The target is a ribosomal L7Ae/L30e/S12e/Gadd45 family protein from Lactobacillaceae.

Target sequence: MNNQKYLNLIGIAKRAGKVVTGEAIILNAIRKHHVALLIIASDTGQATTKKFIDKAGSYNVTYHHLITRQQLSDAIGAPRTMIGITDRGFAKKLTEIKNN

Starting nanobody, numbered sequentially along the chain: QVQLVESGGGSVQAGGSLRLSCAASGQTSSIEAMGWFRQAPGKEREGVAALLIKHGITYYADSVKGRFTVSLDNAKNTVYLQMNSLKPEDTALYYCAAVTSIGGYPLRPEAYDYWGQGTQVTVSA

Predicted starting complex, target first:
Amino acid sequence: MNNQKYLNLIGIAKRAGKVVTGEAIILNAIRKHHVALLIIASDTGQATTKKFIDKAGSYNVTYHHLITRQQLSDAIGAPRTMIGITDRGFAKKLTEIKNN
Amino acid sequence: QVQLVESGGGSVQAGGSLRLSCAASGQTSSIEAMGWFRQAPGKEREGVAALLIKHGITYYADSVKGRFTVSLDNAKNTVYLQMNSLKPEDTALYYCAAVTSIGGYPLRPEAYDYWGQGTQVTVSA
């Protein structure tokens, strides 16, 4: 996986208004089927990670669990442990980069 | 490429125990998750237990929770399923599965790319 390409695309998605942040907001967006991809920082605590993977599973939302909190925060421009990608195009491209 | 070989299946009386092993070989350092699945005759393959390797997060089907334990020996690239208090309903062909890029729910078969050939578990009443 090309980490820099992945992080750059997250930044683009953020500037395009296609990112939701905040745990409660992300959970609500998942329930409303507004999240195409859930990104969870790889160094997030086990309980929080499991909670969000379980919720994503219940709503058949794909997740990534690869980049650190520091990497994610730098890409977003604010401290973040997780984000929801709301655009299917960005979600597909991010998954393609991950699988490369 | 990842290859998976299950072992440890067999026949046991209800209430007994078995320990399944799944040895991974090939590019094992890239594996993100491993899981155990089972398929009884005429039924679909269902998730039993799974482990997210990097984080140690485990998943169990409700039907086996408290009776089965999944664990990993990183040095041997081997995942285990300790099955206690076995019931006739646990009779099935048990498969080990692995994936290098997990993105689906860990107890769903669709989340996994690599599969073993399976090991039979038969629990008599």
């Amino acid at each position: 996986m090309n980490n820099q390409k992945y992080l750059n695309l997250i930044g683009i998605a953020k500037r395009a208004g296609k990112v939701v942040t905040g745990e409660a907001i992300i959970l609500n967006a998942i329930r409303k089927h507004h999240v195409a991809l859930l990104i969870i920082a790889s160094d997030t605590g086990q309980a929080t990670t499991k909670k969000f993977i379980d919720k994503a599973g219940s709503y058949n939302v794909t997740y990534h669990h690869l980049i650190t909190r520091q990497q994610l925060s730098d890409a977003i421009g604010a401290p973040r442990t997780m984000i929801g990608i709301t655009d299917r195009g960005f979600a597909k491209k991010l998954t393609e980069i991950k699988n490369n | 490429q990842v290859q998976l070989v299950e072992s440890g299946g067999g026949s046991v009386q209800a209430g007994g125990s078995l320990r399944l092993s799944c040895a991974a070989s090939g590019q094992t350092s890239s594996i993100e998750a491993m899981g155990w699945f089972r398929q009884a005759p005429g039924k679909e393959r269902e998730g039993v237990a799974a482990l997210l390797i990097k984080h140690g997060i485990t998943y169990y089907a409700d039907s086996v929770k408290g009776r089965f334990t999944v664990s990993l020996d990183n040095a041997k690239n081997t995942v285990y399923l300790q099955m206690n208090s076995l019931k006739p309903e646990d009779t099935a062909l048990y498969y080990c599965a692995a994936v290098t890029s997990i993105g689906g729910y860990p107890l769903r078969p669709e989340a996994y790319d690599y599969w073993g050939q399976g090991t039979q578990v038969t629990v008599s009443a």

All structures and binding outcomes here are computational estimates, and none has been measured.

The first candidate is Glu32Val/Thr58Trp/Tyr59Asp. Binder Glu32 in CDR1 grazes target Leu66 and Lys98. In CDR2, Thr58 brushes target Lys50, while Tyr59 rests on that lysine and hydrogen-bonds to target Asp54. The candidate ranks far worse than the start. No reliable pose emerges, and the substitutions' effects cannot be separated.

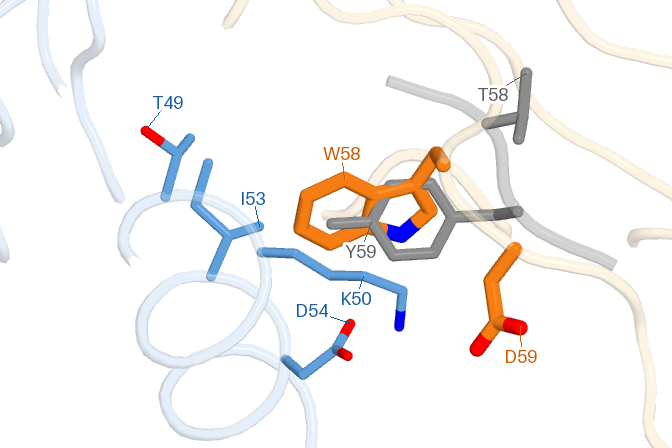
Thr58Trp/Tyr59Asp near target Lys50 and Asp54, with old side chains gray, new ones orange and target residues blue. These views use one predicted model apiece and draw its polar contacts as dashes; the description keeps to bonds found in a majority of the models.

Next comes Leu52Phe/Ser101Gln/Gly104Glu. Leu52 in CDR2 skims target Ile53 and Tyr63. In CDR3, Ser101 hydrogen-bonds to target Lys98 and Asn99, and the Gly104 backbone to target Tyr63. Predicted binding is greatly reduced, with no dependable placement. All three residues grow, so crowding is possible.

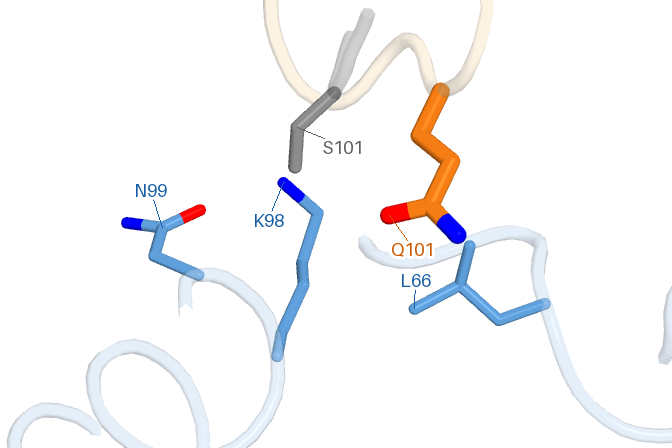
Ser101Gln near target Leu66, Lys98 and Asn99.

Glu32Leu alone replaces the acid at the edge of target Leu66 and Lys98. It ranks far worse and has no convincing pose. Such faint contacts hardly explain the drop, though negative charge may matter near that lysine.

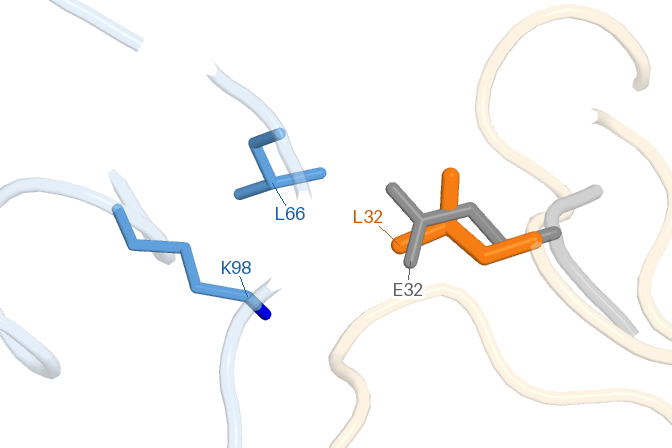
Glu32Leu beside target Leu66 and Lys98.

Tyr105Val changes the CDR3 ring that lies against target Asp54 and Gly57. Predicted binding falls sharply, leaving the pose uncertain. Glycine exposes a flat patch of helix, which a broad ring probably covers better than a short, branched side chain.

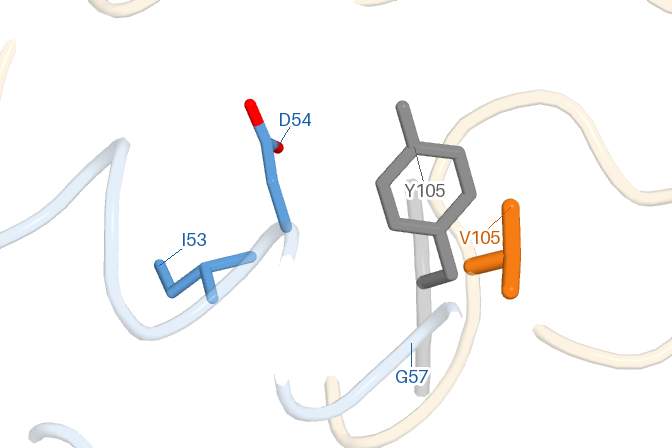
Tyr105Val with target Ile53, Asp54 and Gly57.

Gly103Phe/Gly104Phe/Tyr105Arg replaces the same ring and both glycines whose backbones bond to target Tyr63. This candidate ranks far worse and cannot be placed reliably. Losing the tyrosine might suffice, so little is learned about the glycines.

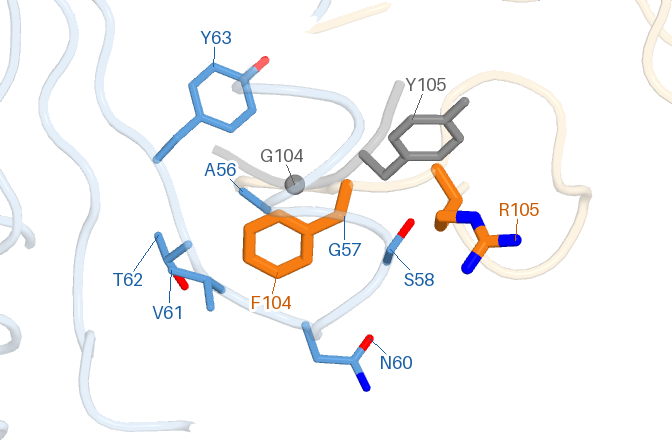
Gly104Phe/Tyr105Arg near target Gly57, Thr62 and Tyr63.

His55Glu/Ser101Asp/Gly104Leu spans two loops. His55 in CDR2 lies against and hydrogen-bonds to target Ser42 and His65, while its backbone bonds to target Gln46. Ser101 bonds to target Lys98 and Asn99, and Gly104 to target Tyr63. Predicted binding is improved, and this becomes the incumbent, the design on which further substitutions are made.

Glu55 keeps the contacts with target Gln46 and His65, Asp101 bonds through its backbone to target Lys98, and Leu104 settles on target Thr62. Binder Ile102 loses its backbone bond to target Lys98, and Pro106 loosens from target Ile53. The acids may complement the histidine and lysine while leucine buries surface, but no single substitution can take the credit.

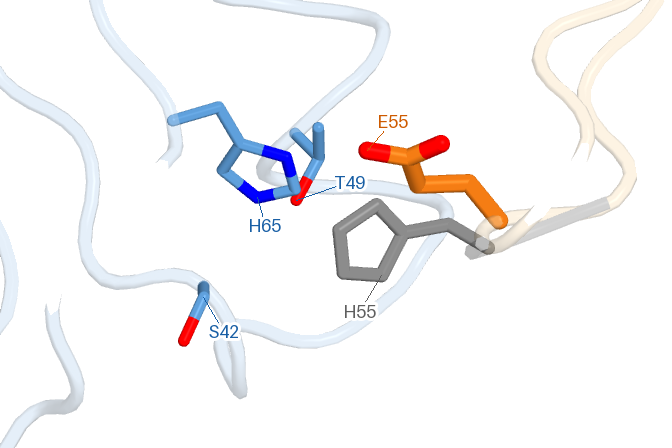
His55Glu with target Ser42, Thr49 and His65.

Lys54Leu alters a CDR2 residue in glancing contact with target Ser42. It ranks far worse than the incumbent, without a credible pose. That marginal contact does not explain the loss.

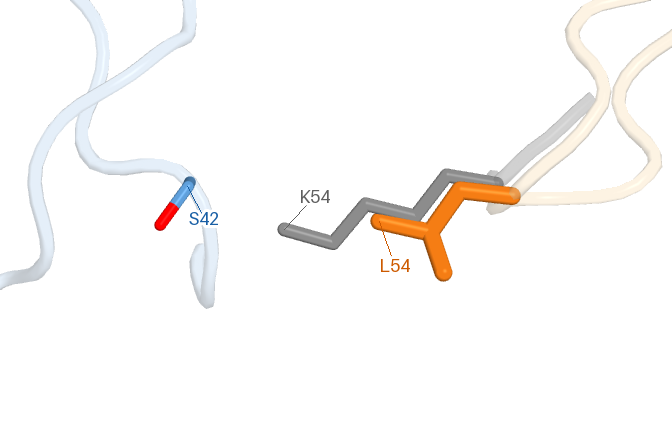
Lys54Leu near target Ser42, overlaid on the earlier design's pose.

In Glu55Thr/Gly103Phe/Pro106Tyr, the outgoing glutamate bonds to target Gln46 and His65, the glycine pairs with the backbone of target Tyr63, and the proline grazes target Ile53 and Tyr63. Predicted binding is much reduced, and no pose is trustworthy. Either the missing acid or the added bulk could be responsible.

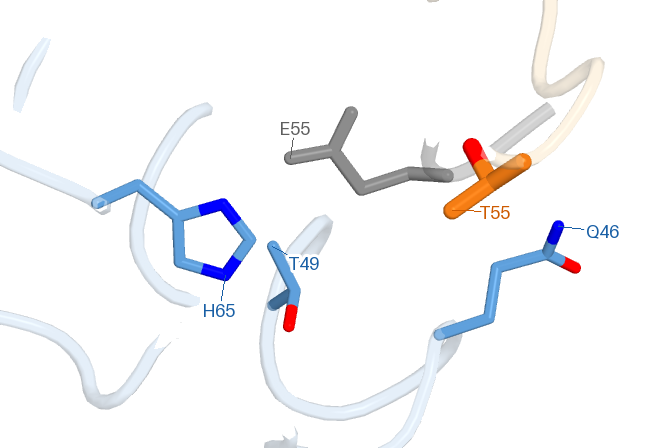
Glu55Thr near target Gln46 and His65, overlaid on the earlier design's pose.

Tyr59Lys/Asp101Ser/Tyr105Phe follows. Tyr59 bonds to target Asp54, the Asp101 backbone bonds to target Lys98, and Tyr105 covers target Ile53, Asp54 and Gly57. The result ranks far worse, with its placement unresolved. Whether the Tyr105 hydroxyl matters remains open, since the other substitutions also make the binder more positive.

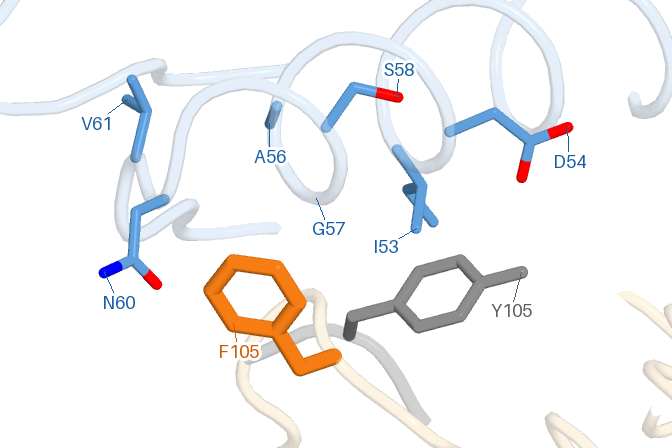
Tyr105Phe near target Ile53, Asp54 and Gly57, overlaid on the earlier design's pose.

Gly103Thr adds a side chain where the binder's backbone pairs with that of target Tyr63. It ranks better and becomes the incumbent. The pairing persists, while Asp101 loses its backbone bond to target Lys98 but holds a salt bridge to it. Threonine may help by restricting the loop to a strand-like shape.

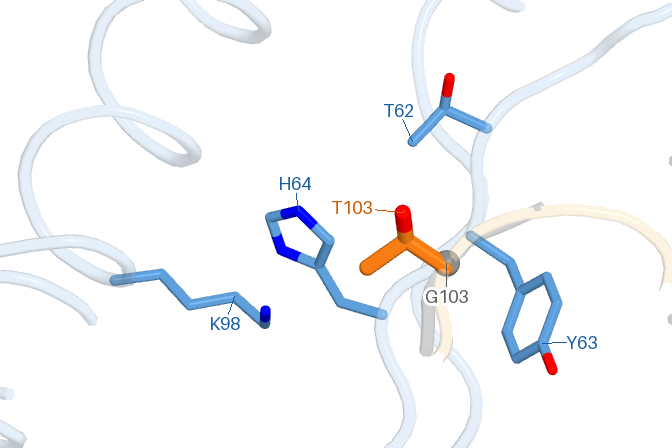
Gly103Thr with target Thr62, Tyr63, His64 and Lys98.

Gly56Gln/Ile57Leu/Asp101Gln replaces that bridging acid, a glycine brushing target Gln46, and an isoleucine seated on target Gln46, Thr49 and Lys50. Predicted binding is essentially unchanged, so the incumbent stays. The Gln56 backbone bonds to target Gln46, Leu57 loses target Thr49, and Gln101 hydrogen-bonds to target Lys98. Binder Lys54 gains a bond to the backbone of target His65, and Thr103 meets target Lys98. Gains and losses may cancel.

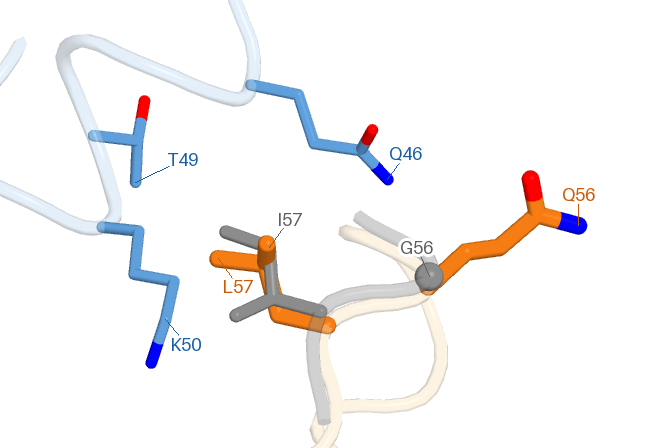
Gly56Gln/Ile57Leu with target Gln46, Thr49 and Lys50.

Tyr105Lys puts a flexible cation in place of the ring over target Ile53, Asp54 and Gly57. Predicted binding drops steeply. Of these, lysine retains only Gly57. Binder Thr103 meets target Thr62 but loses its pairing with target Tyr63, and a new salt bridge from Glu32 to target Lys98 does not compensate. The ring may help position the neighboring backbone.

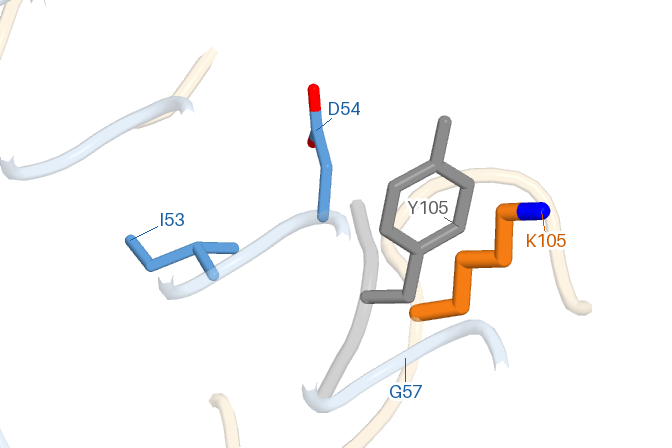
Tyr105Lys with target Ile53, Asp54 and Gly57.

Gly56Lys/Leu104Val/Tyr105Pro changes the glycine beside target Gln46, the leucine on target Thr62 and the same ring. It ranks far worse, yielding no reliable complex. Proline removes the aromatic surface and constrains the backbone, a plausible cause that is not isolated here.

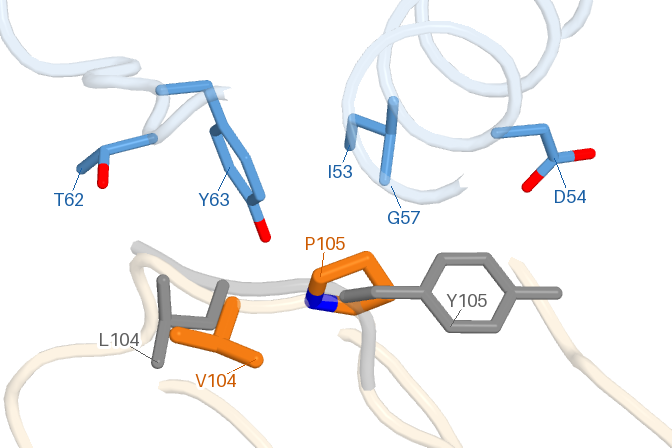
Leu104Val/Tyr105Pro near target Asp54, Gly57 and Thr62.

Tyr105Thr offers a small polar residue to the tyrosine's patch of target Ile53, Asp54 and Gly57. Predicted binding is strongly reduced. Threonine reaches only Gly57, and binder Arg108 loses its bond to that residue's backbone, although Thr103 gains contact with target Thr62. As with valine and lysine, poor coverage of the helix is the likely cost.

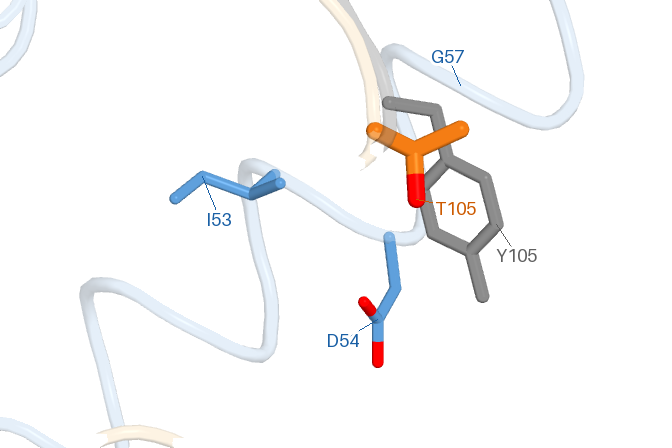
Tyr105Thr with target Ile53, Asp54 and Gly57.

Glu32Asp shortens an acid that has no consistent target contact in the incumbent. The candidate ranks better and is carried forward. Asp32 hydrogen-bonds to target His65. In CDR3, Asp101 now leans on target Lys98, the Leu104 backbone bonds to target Tyr63, and Pro106 returns to target Ile53. Unlike the earlier leucine, aspartate preserves the charge, and it apparently places it better than glutamate.

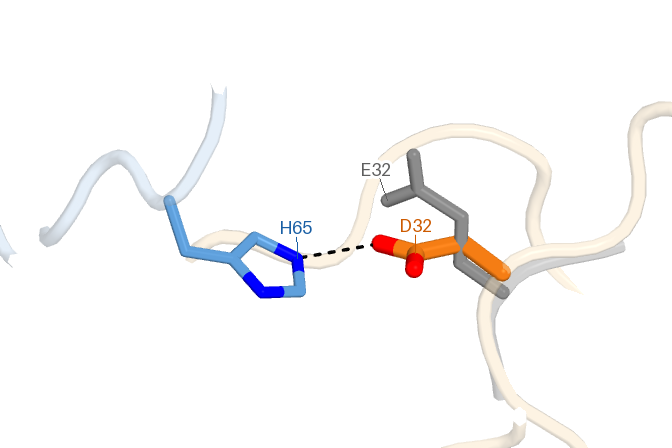
Glu32Asp beside target His65.

Thr103Gly reverts a residue that now both rests on target Tyr63 and pairs with its backbone. Against the incumbent, it ranks far worse. The pose shifts, and glycine makes no lasting contact. Glycine supported the pairing in earlier designs, so threonine probably steadies this version of the loop without being required for the bond itself.

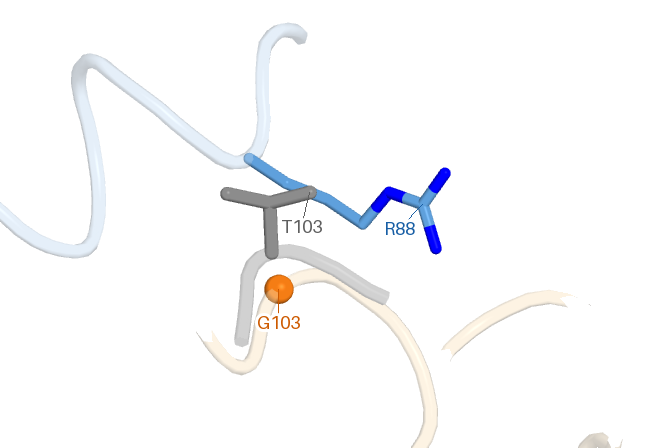
Thr103Gly with target Arg88, the old binder overlaid on the new pose.

Gly56Gln/Ile57Asp/Tyr59Gln makes CDR2 more polar where Gly56 skims target Gln46, Ile57 sits on target Gln46, Thr49 and Lys50, and Tyr59 lies along that lysine. Predicted binding is greatly reduced. The binder moves, with Asp57 and Gln59 bonding to target Tyr63. Despite new contacts, including a salt bridge from Asp32 to target Lys98, both Asp32 and Glu55 lose their bonds to target His65. Losing nonpolar surface plausibly releases CDR2 from the helix.

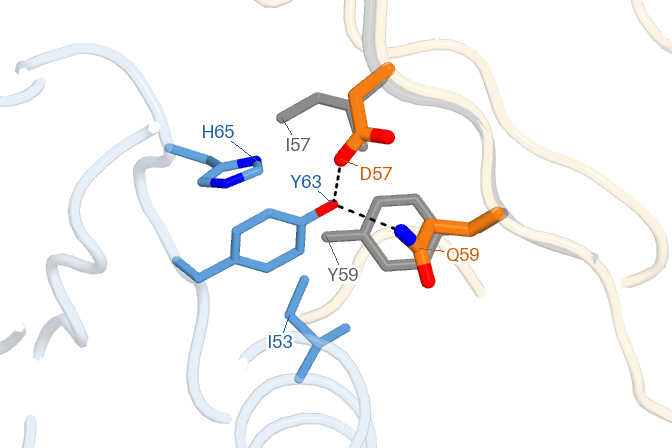
Ile57Asp/Tyr59Gln with target Ile53, Tyr63 and His65, the old binder overlaid on the new pose.

Ile57Val trims one carbon from the side chain on target Gln46, Thr49 and Lys50. It ranks worse. Valine touches the same residues, and binder Glu55, Thr58 and Tyr59 even gain contacts, so the contacts alone do not explain the result. Isoleucine may simply fill the space more closely.

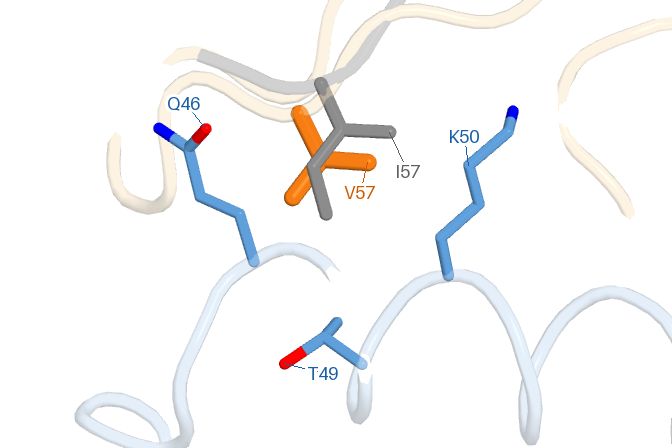
Ile57Val with target Gln46, Thr49 and Lys50.

The best design overall carries Glu32Asp/His55Glu/Ser101Asp/Gly103Thr/Gly104Leu. It ranks far better than the start, and its interface is predicted with confidence.

Final sequence: QVQLVESGGGSVQAGGSLRLSCAASGQTSSIDAMGWFRQAPGKEREGVAALLIKEGITYYADSVKGRFTVSLDNAKNTVYLQMNSLKPEDTALYYCAAVTDITLYPLRPEAYDYWGQGTQVTVSA

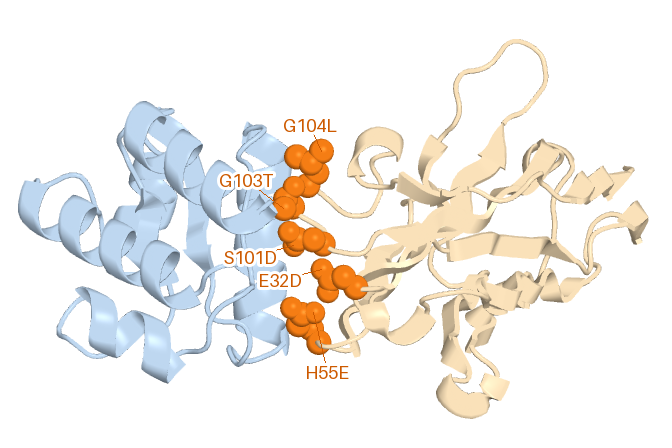
The final complex, with the target pale blue, the binder pale orange and side chains that differ from the start as orange spheres.

Along the target helix, the predictions favor substantial nonpolar and aromatic surface. Binder Ile57 sits on target Gln46, Thr49 and Lys50, and Tyr105 covers target Asp54 and Gly57, both supported by single substitutions. Tyr59 on target Lys50, Pro106 on target Ile53, and Arg108 bonded to target Gly57 and Asn60 complete this face, though none is tested alone.

At target Tyr63, they favor backbone hydrogen bonds from binder positions 103 and 104, with threonine at 103 and leucine accommodated at 104. They also favor acids, with Asp32 and Glu55 facing target His65 and Asp101 facing target Lys98. The evidence is clearest for Asp32, since the other two arrive together and a candidate containing Gln101 ranks about level.

The predictions argue against nonaromatic residues at binder position 105, valine at 57, a return to glycine at 103, and leucine in place of the charged residues at 32 and 54.